# Mutating a nanobody against a Jannaschia DUF4387 protein

The target is a DUF4387 domain-containing protein from Jannaschia.

Target sequence: MSELGQIVERIRSKNAGPFWITIDIFCNADGYERVVVIPTEVFAERLRASGLKRFDLPELNVVKISLPRPQIQGSARDRDMHGAALANVLTGMPVL

Starting nanobody binder, numbered sequentially along the chain: QVQLVETGGGLVQPGGSLRLSCAASGFTISKKVMGWARQVPGKGLEWVSYIKPDGTTRYQDSVKGRFTISRDNAKSTVYLQMNSLKPEDTAVYYCATSDLGVVFIGGMDSWGQGTQVTVSS

Structure prediction before any mutation:
């Protein structure tokens, strides 16, 4: 049992304008073959999110996941850092 | 730091023209997908046009033939020439870019602040 962060080269997450949070999973070729077969529902459950858009970019060995941003940002604590923290959530995800 | 700043919005009568500009900094615009999206009142966010690094352009059907995307690599600026404007073109227009070549609206990584275009009699 490995964690996703041990399999991939880098995970980047950020707010992408006012509408999206994006997460890029950068792999080498071997890592990509392991990550691309993970069902989208597994990522959605780990992130506790719905409405995900997924883009598999085999030419770059990247899996990209985009989440809609909530319309009421900042109505609770520290939501402005939410996008940047999602890479850490995926880094610890168990992978068979 | 990637930064995109839209200008050129305003109030125009139906049939009129506007040119939007998107000044980009922190990256080389000729190496990334550059595009325009709009937030239409009551309808949400929709893509308008994009230009790929190889110069390929695409347009939403409702604007094809009326709008033209272009870029000036020396000025790091992307343009949207909007002709024959209609009331349904009223929206906030956003410039956006994709680091990884994704051309779909949910795949754009960086966005500007938006500029308002209002087409009204």
């Amino acid at each position: 049992m490995s964690e996703l962060g041990q399999i991939v080269e880098r995970i980047r997450s950020k707010n992408a304008g006012p509408f999206w949070i994006t997460i890029d999973i950068f792999c080498n070729a071997d890592g990509y073959e392991r990550v691309v077969v993970i069902p989208t529902e597994v990522f959605a459950e780990r992130l506790r999110a719905s409405g995900l858009k997924r883009f598999d970019l085999p030419e770059l060995n990247v899996v990209k996941i985009s989440l809609p941003r909530p319309q009421i940002q900042g109505s609770a604590r520290d939501r402005d850092m939410h996008g940047a923290a999602l890479a850490n959530v995926l880094t610890g995800m168990p992978v068979l | 730091q990637v930064q995109l700043v839209e200008t050129g919005g305003g109030l125009v009568q139906p049939g009129g023209s506007l040119r939007l500009s998107c000044a980009a900094s922190g990256f080389t615009i000729s190496k990334k997908v550059m595009g325009w999206a709009r937030q239409v009142p009551g309808k949400g966010l929709e893509w308008v046009s994009y230009i790929k690094p190889d110069g390929t352009t695409r347009y939403q059907d409702s604007v094809k033939g009326r709008f033209t995307i272009s870029r000036d690599n020396a000025k790091s600026t992307v343009y949207l020439q909007m002709n024959s404007l209609k009331p349904e073109d009223t929206a906030v227009y956003y410039c956006a870019t994709s680091d990884l070549g994704v051309v779909f609206i949910g795949g754009m990584d960086s966005w500007g602040q938006g500029t308002q275009v209002t087409v009204s009699s």

Every structure and every effect on binding described here comes from computation, not experiment.

## Round 1: Asp99 to Arg

Asp99, in the binder's CDR3 loop, forms a salt bridge with target Arg12. The Arg variant is predicted to associate far less readily than the starting design. It cannot be placed reliably on the target, probably because the mutation turns an attraction into a repulsion between positive charges.

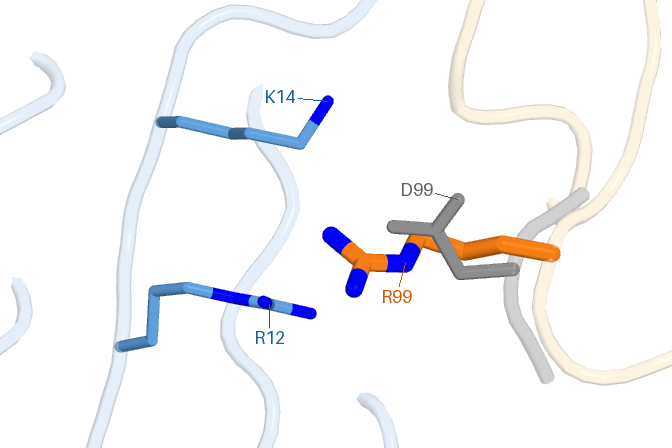
Asp99 to Arg near target Arg12 and Lys14, with the old side chain gray, the new one orange and target residues blue. In every panel, a dashed line is a polar contact in that particular model; some don't hold up in repeat predictions, and the text doesn't count them.

## Round 2: Leu100 to His

Leu100, also in CDR3, rests against target Asp24, Leu57 and Leu60. His is predicted to weaken binding. The resulting pose is uncertain, but a rigid ring may fit poorly between the acid and the leucines.

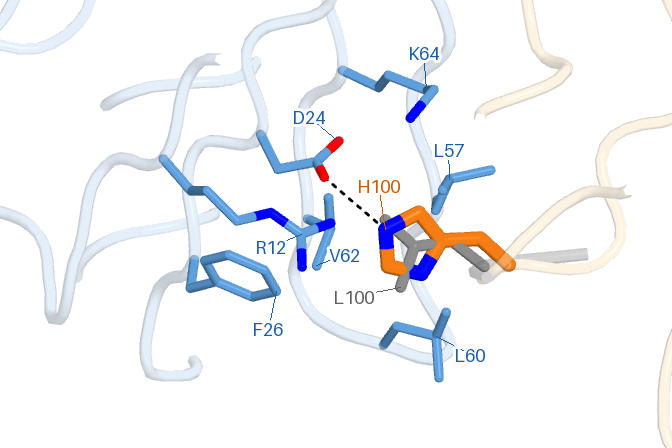
Leu100 to His, with target Asp24, Leu57, Leu60 and Lys64.

## Round 3: Ile105 to Tyr

Ile105 of CDR3 only grazes target Trp20. With Tyr installed, the design is expected to be an inferior binder. Yet Tyr105 lies against Trp20, and binder Tyr94 gains contact with target Pro18. These added contacts do not explain the loss.

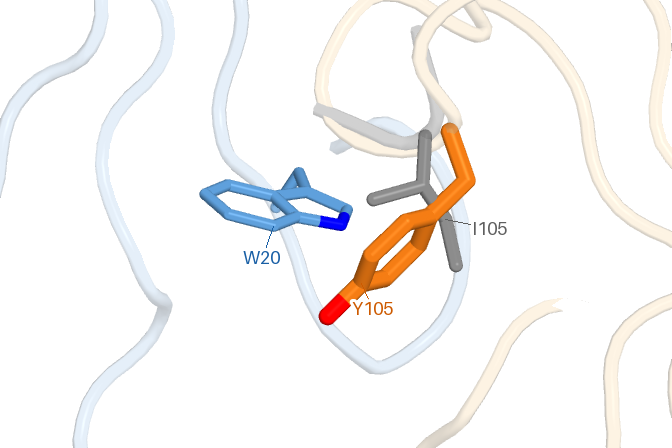
Ile105 to Tyr beside target Trp20.

## Round 4: Gly107 to Ile

Gly107 of CDR3 makes glancing contact with target Phe55, Lys64 and Ser66. Ile here is predicted to be a large impairment. No dependable binding arrangement emerges, and a branched side chain may lack room where the loop passes the target's strands.

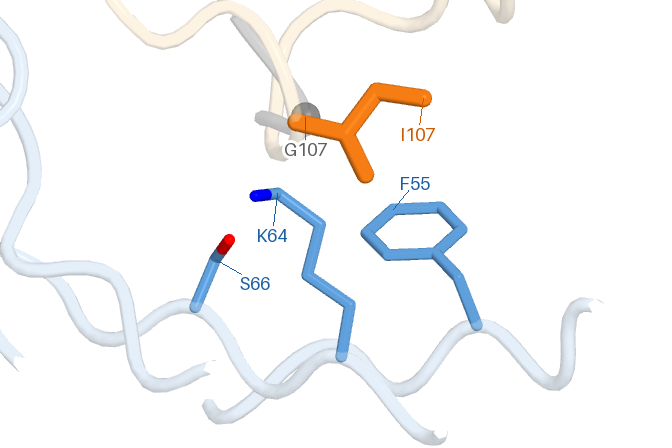
Gly107 to Ile, with target Phe55, Lys64 and Ser66.

## Round 5: Asp109 to Leu

Asp109 of CDR3 forms a salt bridge with target Lys64, although it also lies near the like-charged target Asp24. The Leu variant is modelled to bind far less tightly than the best design so far. Its position on the target is unresolved. Losing the salt bridge probably costs more than relieving the repulsion saves.

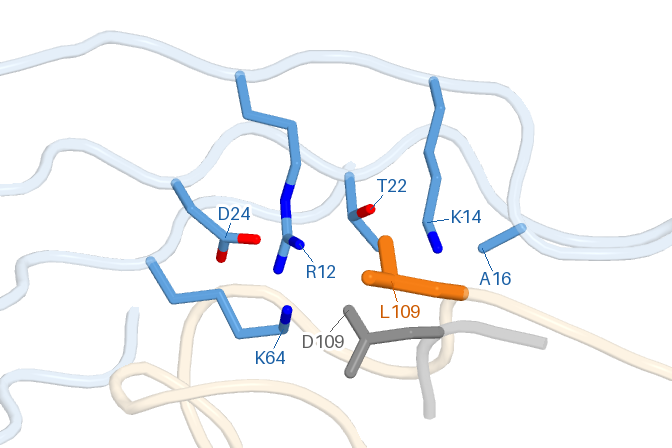
Asp109 to Leu, laid onto the earlier design's pose, with target Arg12, Asp24 and Lys64.

## Round 6: Gly106 to Leu

Gly106 of CDR3 hydrogen-bonds through its backbone to target Ser66. The Leu variant is predicted to associate far less readily than the best design so far. It finds no convincing pose, which suggests that Leu is too large for this spot.

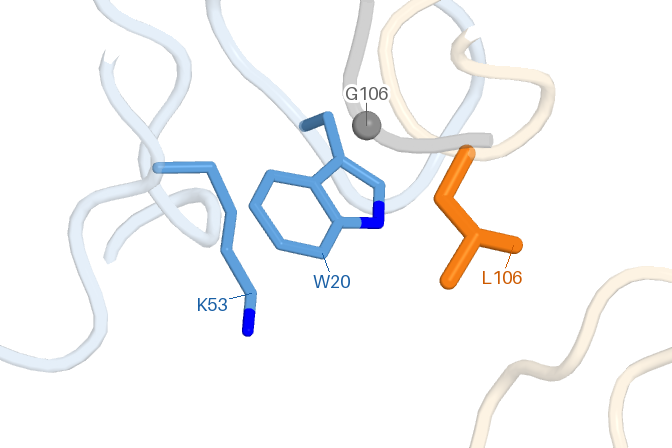
Gly106 to Leu near target Trp20 and Lys53.

## Round 7: Asp99 to Leu

This mutation puts a hydrocarbon side chain in place of the acid that pairs with target Arg12. It is predicted to weaken binding, though less severely than Arg does. The pose is again uncertain. Since Leu is neutral, losing the salt bridge seems costly even without added repulsion.

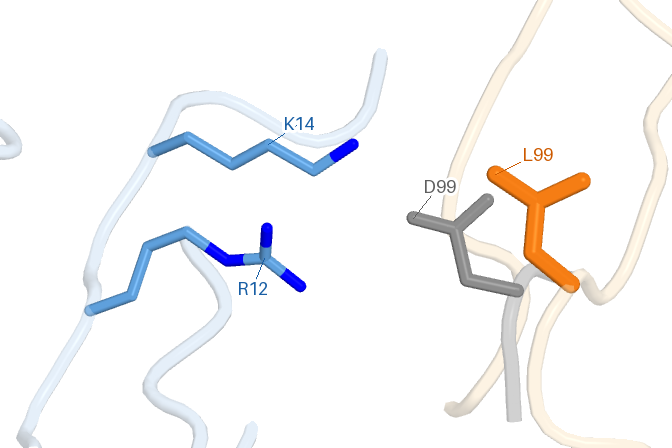
Asp99 to Leu near target Arg12 and Lys14.

## Round 8: Val102 to Trp

Val102 of CDR3 sits against the hydrophobic target residues Phe55 and Leu57. With Trp installed, the design is expected to be a poorer binder. Its placement is doubtful, perhaps because the indole ring is too bulky for the space Val fills.

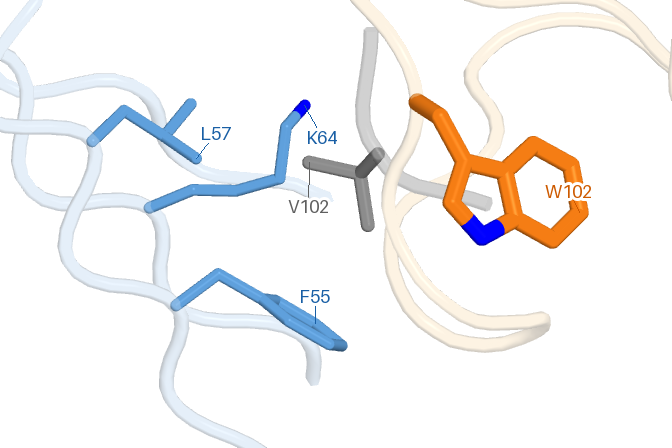
Val102 to Trp, with target Phe55, Leu57 and Lys64.

## Round 9: Gly106 to Val

Binder Gly106 offers a backbone hydrogen bond to target Ser66 but no side chain. Val is predicted to leave binding about unchanged and is not kept. It preserves the bond and contacts target Trp20, Lys53 and Phe55, while binder Trp111 loses contact with target Pro18. The new packing may be offset by the strain of fitting a branched residue.

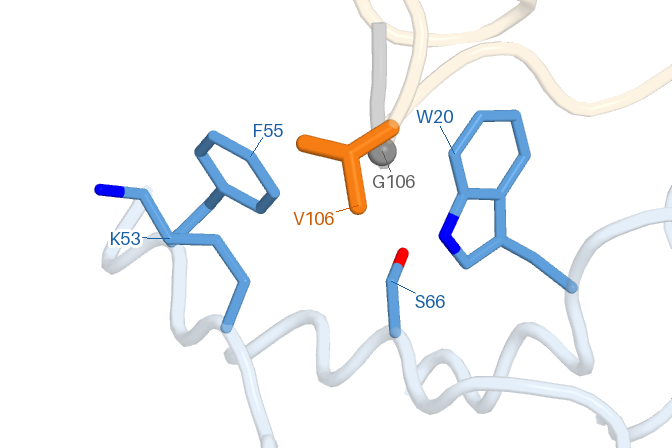
Gly106 to Val, with target Trp20, Lys53, Phe55 and Ser66.

## Round 10: Asp109 to Gln

Here a neutral amide replaces the binder's acid that bridges to target Lys64. The computed complex is held together far less tightly than that of the best design so far. No reliable pose results. Gln can hydrogen-bond yet fares badly like Leu, so the negative charge probably matters.

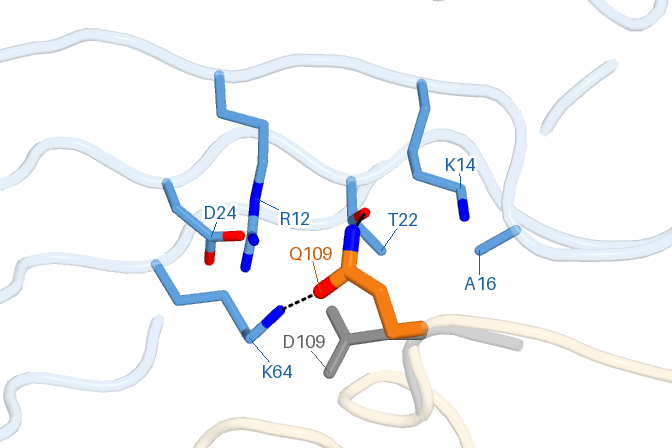
Asp109 to Gln, with target Arg12, Thr22, Asp24 and Lys64.

## Round 11: Leu100 to Pro

Pro replaces the binder's Leu that lies against target Asp24, Leu57 and Leu60. The variant is predicted to associate far less readily than the best design so far. How it would sit is unclear. Pro restricts the backbone and removes its NH group, so it may distort CDR3.

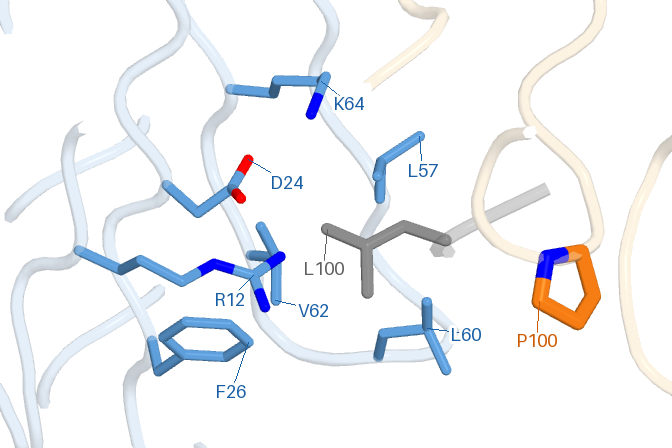
Leu100 to Pro, laid onto the earlier design's pose, with target Asp24, Leu57 and Leu60.

## Round 12: Leu100 to Asn

Binder Leu100 touches both greasy and charged target residues: Leu57, Leu60 and Asp24. Asn is predicted to improve binding, and this variant becomes the best design so far.

Asn100 keeps the Leu57 contact and hydrogen-bonds to target Asp24 and Lys64. Binder Gly107 gains a backbone hydrogen bond to Lys64, and binder Asp109 a hydrogen bond to target Thr22. These gains appear to outweigh binder Asp99 approaching the like-charged Asp24 and binder Trp111 leaving target Pro18. A compact amide probably serves the charged neighbours in a way that Leu, Pro and the bulkier His cannot.

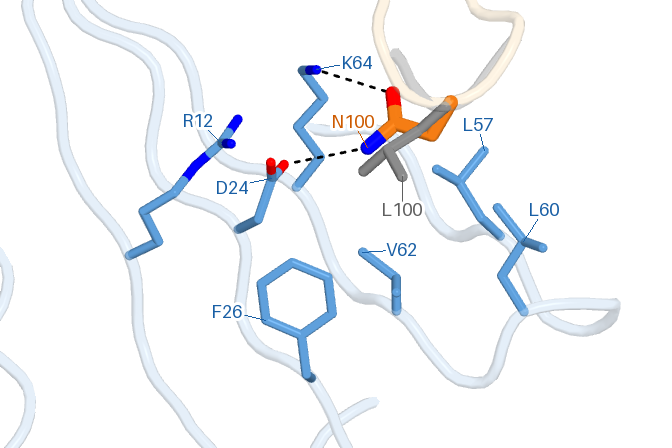
Leu100 to Asn, with target Asp24, Leu57, Leu60 and Lys64.

## Round 13: Asp99 to Ser

In the Asn100 design, binder Asp99 still pairs with target Arg12 but lies close to target Asp24. With Ser installed, the design is expected to be a far inferior binder. It cannot be positioned with confidence. Removing the repulsion apparently does not repay the lost salt bridge.

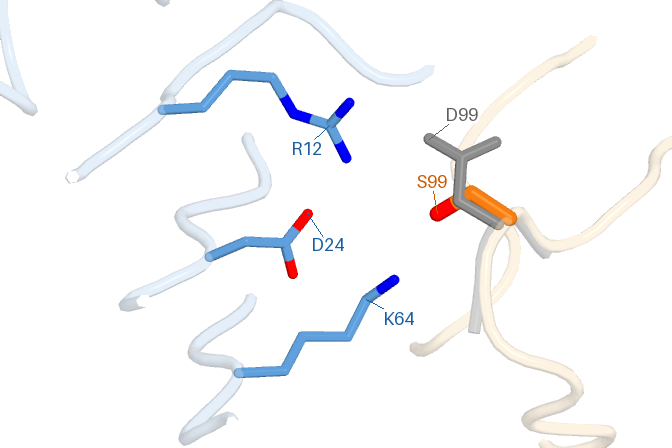
Asp99 to Ser, with target Arg12, Asp24 and Lys64.

## Round 14: Val102 to Ile

Binder Val102 contacts target Phe55 and Leu57, and Ile is larger by one carbon. The prediction is an impairment relative to the best design so far.

Ile102 keeps those contacts and reaches target Lys64, while binder Trp111 gains contact with target Trp20 and binder Asp99 moves clear of target Asp24. However, the hydrogen bonds from binder Asn100 to Asp24 and from binder Gly107 to Lys64 disappear. As with Trp, extra bulk seems unwelcome, here perhaps because it disturbs the polar network.

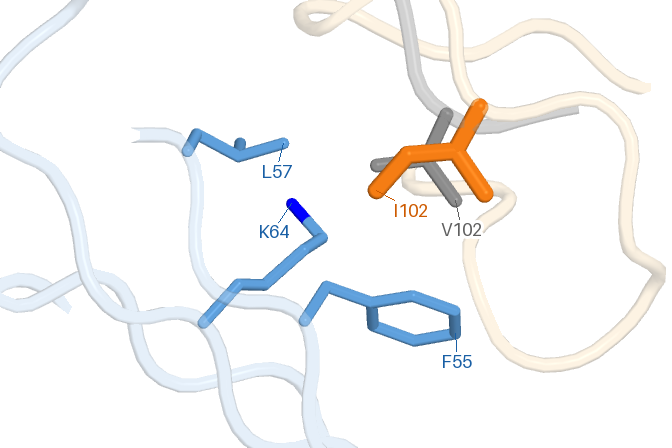
Val102 to Ile, with target Phe55, Leu57 and Lys64.

## Round 15: Ser110 to Leu

Ser110 of CDR3 hydrogen-bonds to target Lys14. The Leu variant is modelled to bind less tightly than the best design so far.

Leu110 makes no lasting target contact. Binder Asp109 trades its backbone hydrogen bond to Lys14 for simple packing, binder Asp99 gains a salt bridge to Lys14, and binder Trp111 meets target Trp20. The likely trouble is that Leu gives up hydrogen bonding without engaging Lys14 itself.

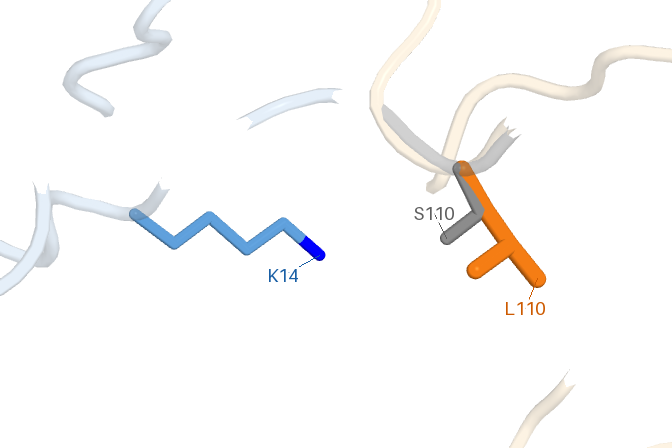
Ser110 to Leu beside target Lys14.

## Round 16: Asp99 to Gly

This mutation removes the binder's side chain that is attracted to target Arg12 and repelled by target Asp24. The variant is predicted to associate far less readily than the best design so far. Its pose is undetermined. Arg, Leu, Ser and Gly all lack the negative charge, which points to the salt bridge as an anchor.

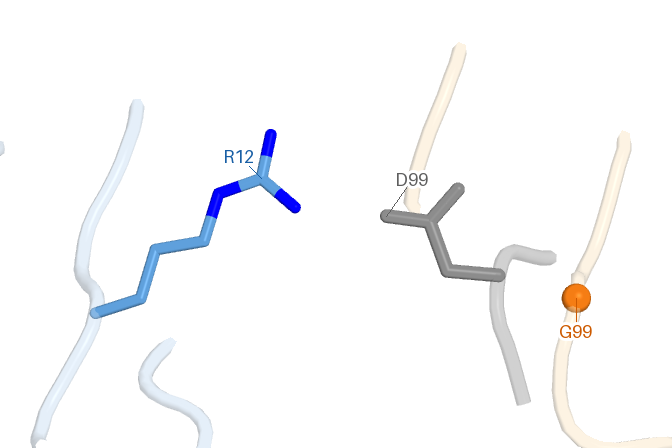
Asp99 to Gly beside target Arg12.

## Round 17: Gly106 to Ala

Ala adds a methyl group to binder Gly106, whose backbone bonds to target Ser66. It is predicted to strengthen binding and joins Asn100 in the best design so far.

Ala106 keeps the hydrogen bond and nestles against target Trp20, Lys53 and Phe55, while binder Trp111 gains contact with Trp20. The series suggests a shallow cavity that Ala fills, Val just fits and Leu overflows, although the larger two were tried before Asn100 was introduced.

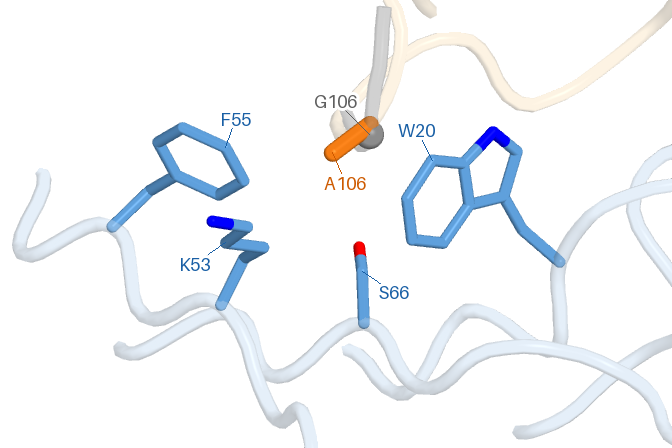
Gly106 to Ala, with target Trp20, Lys53, Phe55 and Ser66.

## Round 18: Ser110 to Trp

A large aromatic residue replaces the binder's Ser that hydrogen-bonds to target Lys14. With Trp installed, the design is expected to be a superior binder, and the mutation is kept.

Trp110 lies against Lys14, and binder Asp99 is no longer close to target Asp24. A broad indole ring can cover a lysine's hydrocarbon stem and attract its charge, which may explain why Trp makes up for the lost hydrogen bond when Leu does not.

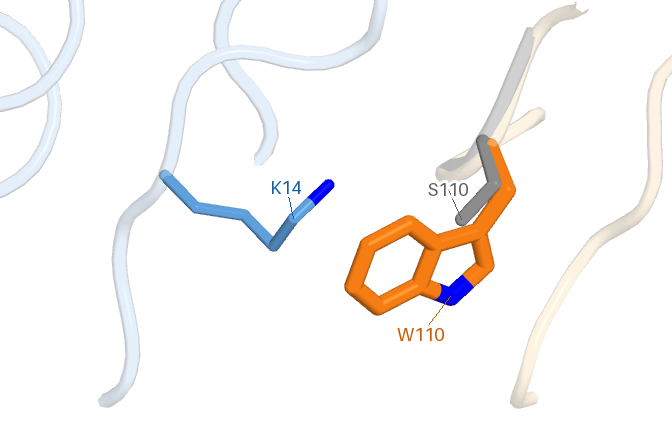
Ser110 to Trp beside target Lys14.

## The final design

The best design overall carries Leu100 to Asn, Gly106 to Ala and Ser110 to Trp. It is predicted to bind far better than the starting design, with a confidently modelled interface.

Final sequence: QVQLVETGGGLVQPGGSLRLSCAASGFTISKKVMGWARQVPGKGLEWVSYIKPDGTTRYQDSVKGRFTISRDNAKSTVYLQMNSLKPEDTAVYYCATSDNGVVFIAGMDWWGQGTQVTVSS

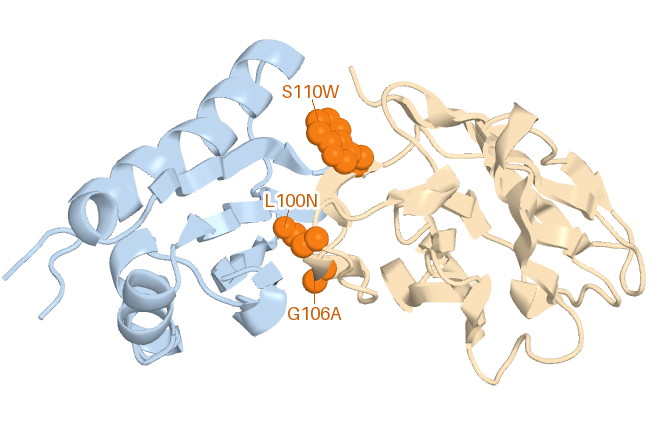
The whole final complex, with the target pale blue, the binder pale orange and side chains that differ from the start as orange spheres.

## What this target wants from a binder

The predictions favor a CDR3 that brings negative charge to the target's basic strand residues. In the final model, binder Asp99 pairs with Arg12, and binder Asp109 with Arg12 and Lys64. Binder position 100 suits a small amide: Asn ends up touching target Leu57 and hydrogen-bonding to Lys64, though its bond to Asp24 does not persist.

Close to the target's strands, the predictions favor small binder residues: Val102 against Phe55 and Leu57, Ala106 among Trp20, Lys53 and Phe55, and Gly107 with its backbone bonded to Lys64. Aromatic bulk is favored at binder position 110, over target Lys14.

Other contacts come from positions never mutated, so their preferences are untested. Binder Phe104 meets target Phe55, and the framework residues Gln39, Leu45, Tyr94 and Trp111 surround target Phe19.

The predictions argue against removing either of the binder's anchoring acids, enlarging Val102 or Gly107, or going beyond Ala at 106. They also disfavor His or Pro at 100, Tyr at 105 and Leu at 110. Added contact is not enough, and it seems to help most when the surrounding salt bridges and backbone hydrogen bonds survive.